# Mutating a nanobody against a cyanobacterial DUF2949 protein

A tryptophan on one of the target's helices offers a broad aromatic surface to the binder's CDR3 loop. The target is a DUF2949 domain-containing protein from Cyanophyceae, and the binder is a 118-residue nanobody.

Target sequence: MPEPTHLIQFLTDELQVSSNSIALALQHCEQSPNLLPIVLWQYGLINLTELEQTFDWMAASTCVVSNLHYICPS

Starting binder: ELQLVESGGGLVQAGGSLTVSCAASGFTFSDYLMGWSRQAPGKERELVAYISKKGNALYEDTVKGRFTISRDNAKNTLYLQMNSLKPEDTAMYYCARADEYIIGVLYWGQGTQVTVSG

Computed backbone of the complex, before any changes:
Amino acid sequence: MPEPTHLIQFLTDELQVSSNSIALALQHCEQSPNLLPIVLWQYGLINLTELEQTFDWMAASTCVVSNLHYICPS
Amino acid sequence: ELQLVESGGGLVQAGGSLTVSCAASGFTFSDYLMGWSRQAPGKERELVAYISKKGNALYEDTVKGRFTISRDNAKNTLYLQMNSLKPEDTAMYYCARADEYIIGVLYWGQGTQVTVSG
Repeated sequence: MPEPTHLIQFLTDELQVSSNSIALALQHCEQSPNLLPIVLWQYGLINLTELEQTFDWMAASTCVVSNLHYICPS
Repeated sequence: ELQLVESGGGLVQAGGSLTVSCAASGFTFSDYLMGWSRQAPGKERELVAYISKKGNALYEDTVKGRFTISRDNAKNTLYLQMNSLKPEDTAMYYCARADEYIIGVLYWGQGTQVTVSG
């Protein structure tokens, strides 16, 4: 299952979101790092296209069981 | 004109289940990221579950495994199925839609109250 660090790696590696931007967003979403992409979007640190890409990545990367509660056929 | 109308809230015992719905109008429903947020008395509004236009969902940690967000694009309706409800789930539940043009803006409905006793 994806952990918060895997999500952070995706944001930095694939979407090239800066570490400073992620740290800022985390200060404002300490309760739920799984929704970090929405918080980033709310602060204007990613755009809507990048937000949709993150949803797609979470679905594709968690074909077993994930924090997103997808069940991927195996 | 954008309208988001929540319904289906009510009083339910701990451990119970409830489905809330959001009827959407005034926009092309299938084009938008949508979701649910909630606000308990005296607390800030928090994100609960959001679903992309392709149907991929993200959940807040405390509700994952218990809540399921879904959308029916033919009926312009967003759903939140809530199972294994706990008293801490008591809140006003708001339907939300992302703005396509203004980054970070969510439009909200009026909310539907969910109260979990016991």

Residues are numbered sequentially along each chain, without an antibody scheme. The tryptophan is target W41, while the binder's CDR1 and CDR2 gather around another aromatic residue, target F55. Every structure here, and every judgment that binding rises, falls or holds, comes from computation rather than measurement. Each mutant is built on the best design so far, the incumbent, and compared with it. Mutations always refer to the binder.

1. Q: Binder S52 in CDR2 rests on target F55. In CDR3, I103 lies against target W41, G44 and N47, and V105 grazes W41. What are S52V, I103W and V105H likely to do to binding? A: Likely diminish it, by prediction, so the starting design remains the incumbent. The mutant has no reliable modelled placement, which leaves no contacts to explain the loss.

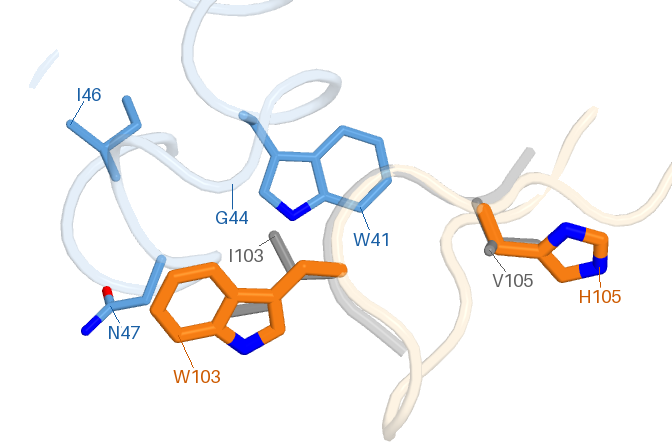
I103W and V105H near target W41, G44, I46 and N47, with old side chains gray, new ones orange and target residues blue. Dashes in these pictures mark polar contacts in a single prediction; some don't hold up in repeat predictions, and the text doesn't count them.

2. Q: Binder L33 in CDR1 contacts target L51 and F55, Y59 in CDR2 skims target S32, N34 and L35, and L106 in CDR3 meets target W41. In your view, do L33V, Y59R and L106G make the binder stick better? A: No, predicted binding is worse, and the incumbent stays. No dependable pose emerges. Shortening both leucines may remove useful nonpolar surface, though the arginine could also contribute.

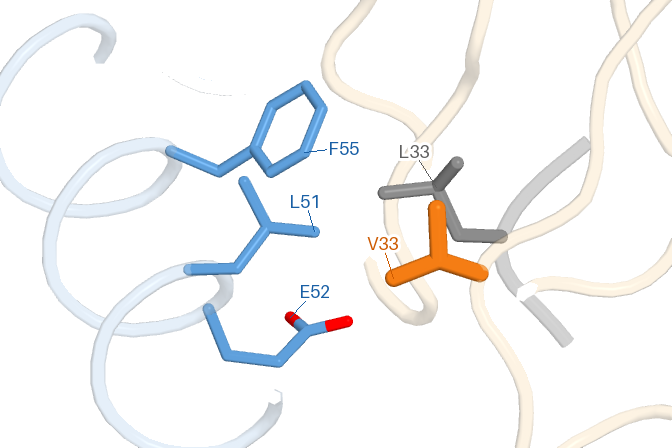
L33V beside target L51, E52 and F55.

3. Q: In CDR2, binder A57 only brushes target F55 and Y70, much as Y59 brushes target S32, N34 and L35. Do A57F and Y59Q push affinity up or down? A: Neither direction, the prediction suggests, and neither mutation is kept. F57 has only a glancing contact with target F55, and Q59 keeps the tyrosine's faint contacts. Both side chains seem peripheral.

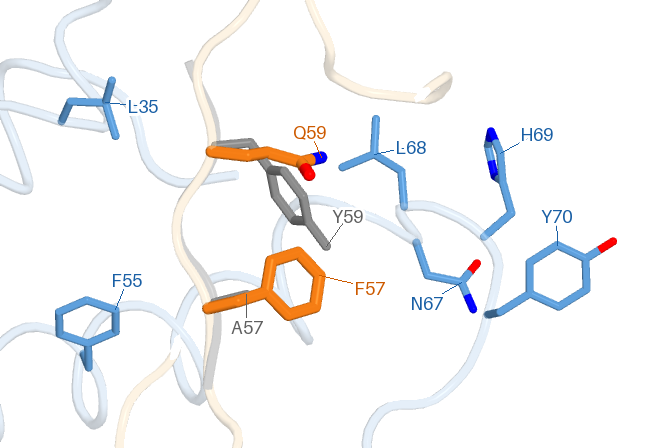
A57F and Y59Q with target L35, F55 and N67 through Y70.

4. Q: In CDR2, binder N56 touches target F55 and A59 and hydrogen-bonds to D56, while L58 sits on target F55 and M58. A98 in CDR3 meets target W41. Is the binder improved by N56Y, L58I and A98P? A: It appears so in the model, and this mutant becomes the incumbent. Y56 lies against target M1, M58 and A59 and hydrogen-bonds to T62. I58 reaches target M1, L35, I38, F55 and M58, and P98 touches target L48 as well as W41. Elsewhere, binder L47 gains target Q42 and binder Y50 loses target F55. Broader nonpolar contact probably helps, but the credit cannot be divided among the mutations.

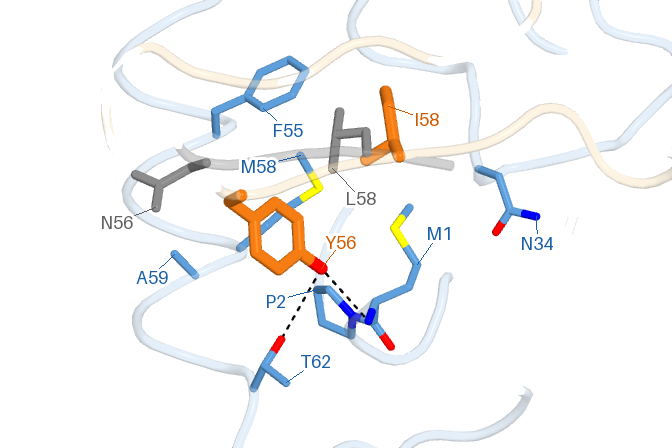
N56Y and L58I among target M1, F55, M58, A59 and T62.

5. Q: Binder P98 now rests on target W41 and L48, and G104, also in CDR3, grazes target W41 and Q42. Verdict on P98M with G104I? A: Predicted to be strongly detrimental, so the incumbent stands. M98 touches target I38 and W41 but leaves L48, and I104 finds no consistent partner. Binder Y59 gains a backbone hydrogen bond to target N34, but binder I103 loses target W41 and N47, and binder K54 loses its packing against target D56. Replacing proline and glycine, both of which influence backbone shape, may distort the loop.

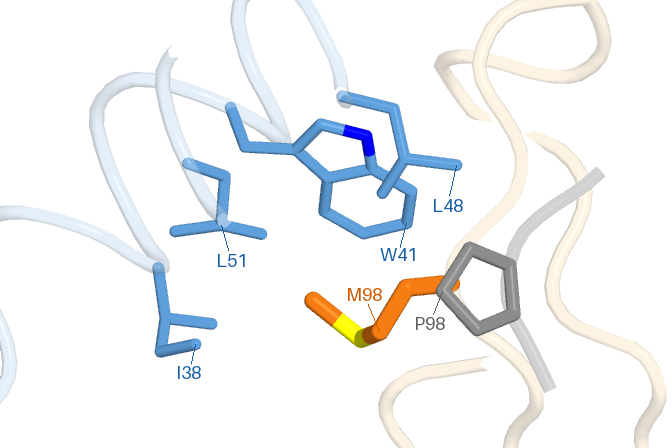
P98M near target I38, W41, L48 and L51.

6. Q: Binder Y56 contacts target M1, M58 and A59 and hydrogen-bonds to T62, while P98 spans target W41 and L48. Do Y56N and P98G tend to improve or spoil binding? A: They are predicted to spoil it badly, and both are dropped. N56 returns to target F55 and A59 and its hydrogen bond with D56, while G98 hardly reaches target W41. Giving up both rings probably costs close packing in separate parts of the site.

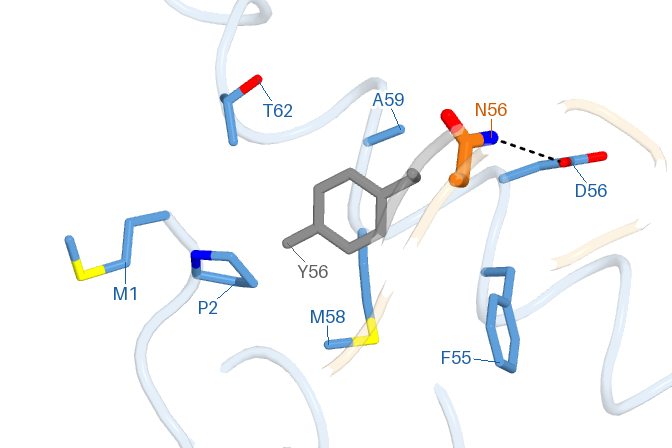
Y56N with target M1, F55, D56, M58, A59 and T62.

7. Q: Binder Y56 has those same partners, and Y59 lightly touches target N34 and L35. What are Y56W and Y59W likely to do to binding? A: Likely diminish it, according to the model, so the incumbent holds. W56 covers target F55, M58, A59 and T62, without the M1 contact or the hydrogen bond, and W59 stays at the margin. Tyrosine's shape or hydroxyl may suit position 56 better, although W59 cannot be cleared of blame.

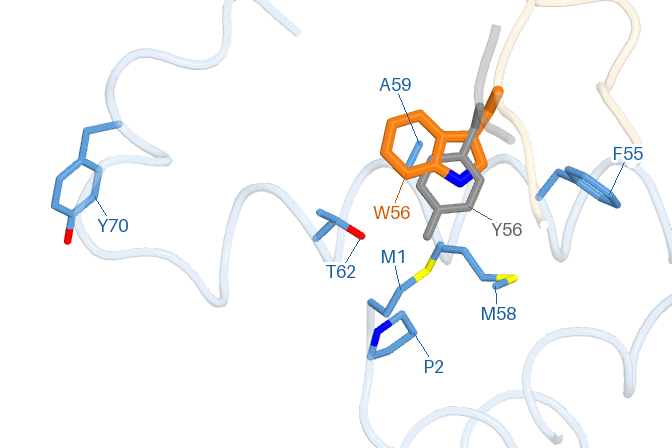
Y56W beside target M1, F55, M58, A59 and T62.

8. Q: Binder Y56 engages target M1, M58, A59 and T62, and I103 lies along target W41, G44 and N47. Do Y56G and I103F make the binder stick better? A: No, computed binding is far worse, and the incumbent is retained. G56 merely skims target F55 and A59. F103 keeps the isoleucine's partners and adds target I46, while binder L47 loses target Q42. Removing the tyrosine looks the likelier cause, since glycine has no side chain to cover that patch.

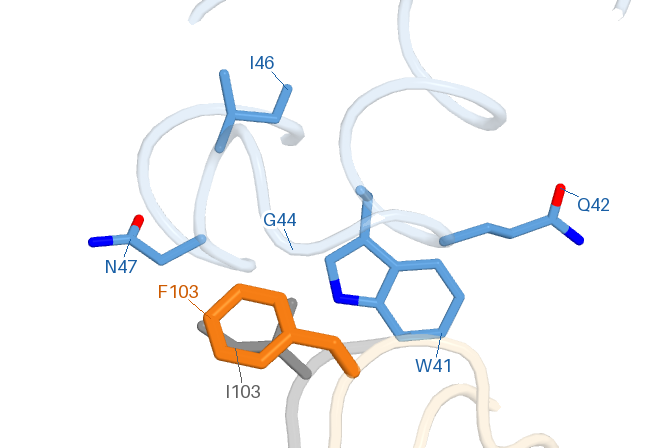
I103F near target W41, Q42, G44, I46 and N47.

9. Q: In CDR2, binder Y50 leans on target I38, and I58 nestles among target M1, L35, I38, F55 and M58. Do Y50K and I58Y move affinity up or down? A: Far down, by prediction, leaving the incumbent in place. The mutant cannot be positioned with confidence, so its contacts are unknown. A charge beside nonpolar residues and a bulky ring in a snug space are both plausible costs.

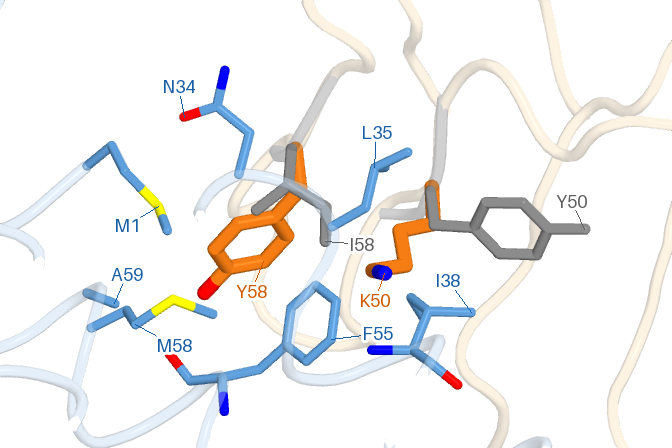
Y50K and I58Y laid onto the earlier design's pose, near target L35, I38, F55 and M58.

10. Q: Binder L33 sits against target L51 and F55, while Y59 just reaches target N34 and L35. Is the binder improved by L33N and Y59Q? A: It appears not; predicted binding worsens greatly, and the incumbent stays. No trustworthy pose is found. Because Y59Q was tolerated in mutant 3, suspicion falls on L33N, which would put a polar amide against a hydrophobic patch.

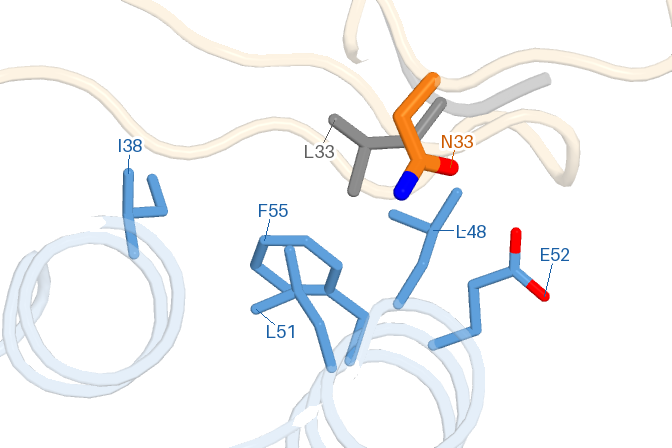
L33N among target I38, L48, L51, E52 and F55.

11. Q: In CDR3, binder I102 grazes target W41 and binder L106 presses against it. Verdict on I102R with L106F? A: Beneficial in the prediction, making this the new incumbent. F106 contacts target I38, W41 and Q42, while R102 still only grazes W41. Binder G104 now forms a backbone-to-backbone hydrogen bond with target W41. Binder L33 gains target I38 and binder D61 gains target Q31, though binder L47 loses target Q42. The phenyl ring may fill the space better and settle the loop, but its effect is not separated from the arginine's.

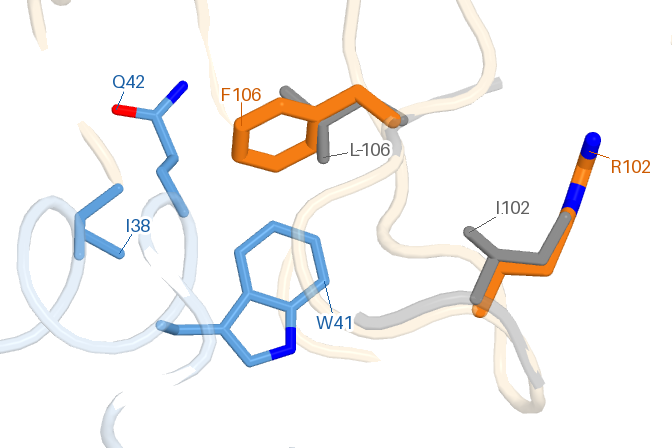
I102R and L106F with target I38, W41 and Q42.

12. Q: Binder G104 makes that backbone bond to target W41, and F106 covers target I38, W41 and Q42. Do G104N and F106M tend to improve or spoil binding? A: They are expected to spoil it, and neither is carried forward. N104 instead touches target Q42 and hydrogen-bonds to its backbone, and M106 keeps only target W41. Binder L47 regains target Q42, but binder L33, D61 and I103 lose target I38, Q31 and W41, respectively. The new contacts apparently cannot offset a looser fit around the tryptophan.

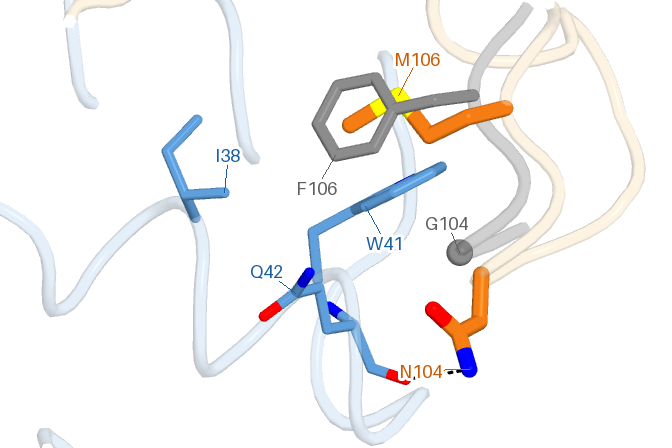
G104N and F106M beside target I38, W41 and Q42.

13. Q: Binder L33 touches target I38, L51 and F55, Y56 engages target M1, M58, A59 and T62, and R102 brushes target W41. What are L33V, Y56V and R102V likely to do to binding? A: Likely diminish it sharply, the model says, so the incumbent remains. V33 retains only target F55, V56 meets just target F55 and A59, and V102 stays marginal. The hydrogen bonds to target T62 and the W41 backbone disappear. Valine is hydrophobic, but it seems too short at positions 33 and 56.

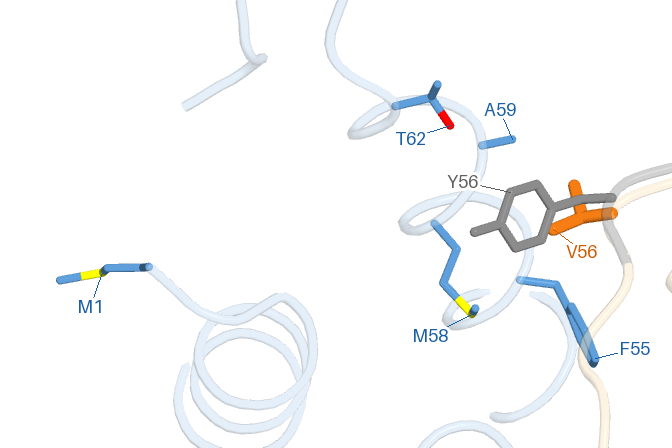
Y56V near target M1, F55, M58, A59 and T62.

14. Q: Binder Y50 contacts target I38, S52 contacts target F55, and F106 spans target I38, W41 and Q42. Do Y50M, S52T and F106W make the binder stick better? A: No, modelled binding is worse, and the incumbent is kept. M50 reaches target I38 and F55, T52 stays on F55, and W106 lies against target I38 and W41 with a hydrogen bond to Q42. These contacts do not explain the decline. It may arise elsewhere, as binder L33, L47 and K54 lose packing against target I38, L35 and D56, respectively.

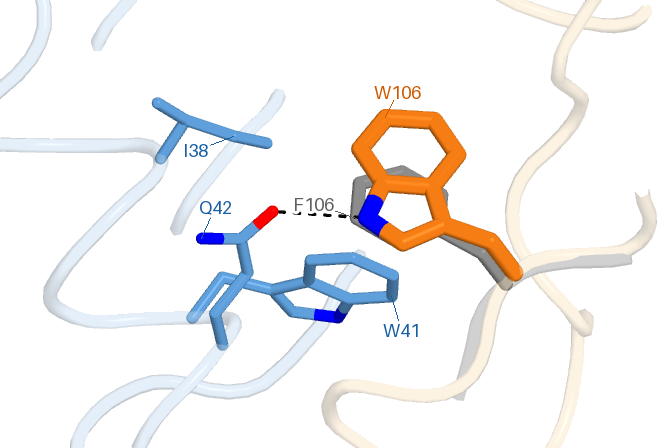
F106W with target I38, W41 and Q42.

15. Q: In CDR2, binder S52 rests on target F55, and K54 lies against target D56, forming a salt bridge. Do S52D and K54N push affinity up or down? A: Up, by prediction, and this mutant takes over as incumbent. D52 keeps the F55 contact but brings its negative charge close to that of target D56, which N54 scarcely reaches. Binder Y56 gains contact with target F55. That packing might compensate, but the contacts do not readily explain a gain that trades a salt bridge for neighbouring like charges.

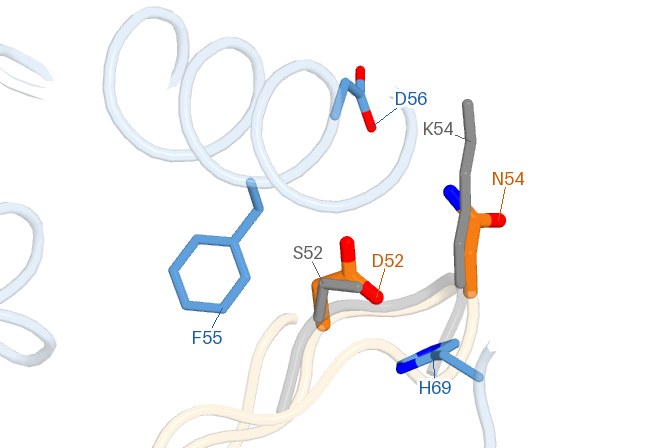
S52D and K54N near target F55, D56 and H69.

16. Q: Binder Y56 now covers target F55, M58, A59 and T62. I58 sits among target M1, L35, I38, F55 and M58, and F106 meets target I38, W41 and Q42. Is the binder improved by Y56N, I58L and F106D? A: It appears not; computed binding falls steeply, and the incumbent stands. N56 keeps only target A59, L58 touches target N34, F55 and M58, and D106 keeps only target W41. Binder L33 also loses target I38. Lost aromatic surface and a charge placed against the tryptophan are the likely reasons.

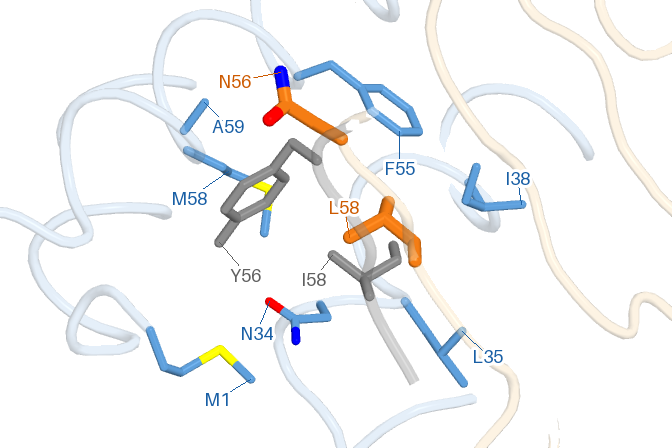
Y56N and I58L among target N34, L35, I38, F55, M58 and A59.

The best design overall is mutant 15, which carries S52D, K54N, N56Y, L58I, A98P, I102R and L106F. It is predicted to bind far better than the start, and its interface is modelled with confidence.

Final binder: ELQLVESGGGLVQAGGSLTVSCAASGFTFSDYLMGWSRQAPGKERELVAYIDKNGYAIYEDTVKGRFTISRDNAKNTLYLQMNSLKPEDTAMYYCARPDEYRIGVFYWGQGTQVTVSG

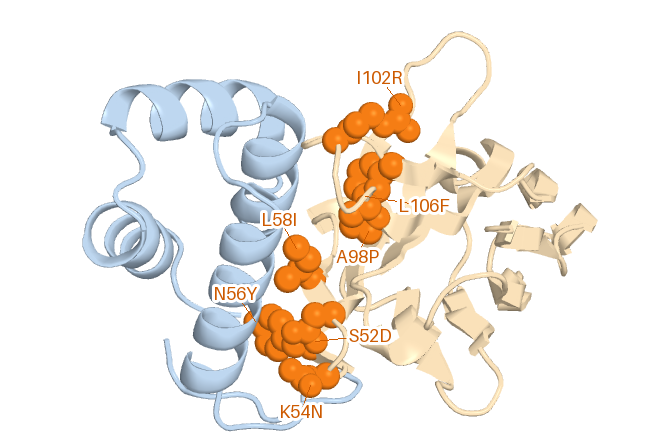
The whole final complex, with the target pale blue, the binder pale orange and side chains that differ from the start as orange spheres.

The predictions favor broad nonpolar coverage of the target's helices. Around target F55 and I38, they favor leucine at binder position 33, tyrosines at 50 and 56, and isoleucine at 58. Around target W41, they favor proline at binder position 98, isoleucine at 103 and phenylalanine at 106, with glycine at 104 supplying a backbone hydrogen bond. Binder framework residues L47, E60 and D61 add contacts between target Q31 and I38, but go untested. Binder D52 and N54 are favored as a pair for unclear reasons, and the side chains at 57, 59 and 102 make little contact.

The predictions disfavor mutants with small side chains at binder positions 33 and 56, a charge at 50 or 106, or a replacement for P98 or G104. Size alone is no remedy, since mutants with tryptophan at 56, 103 or 106 also fare worse. Because every mutation comes with others, these preferences are inferences, and together they point to hydrophobic side chains sized to fit closely around target W41, I38 and F55.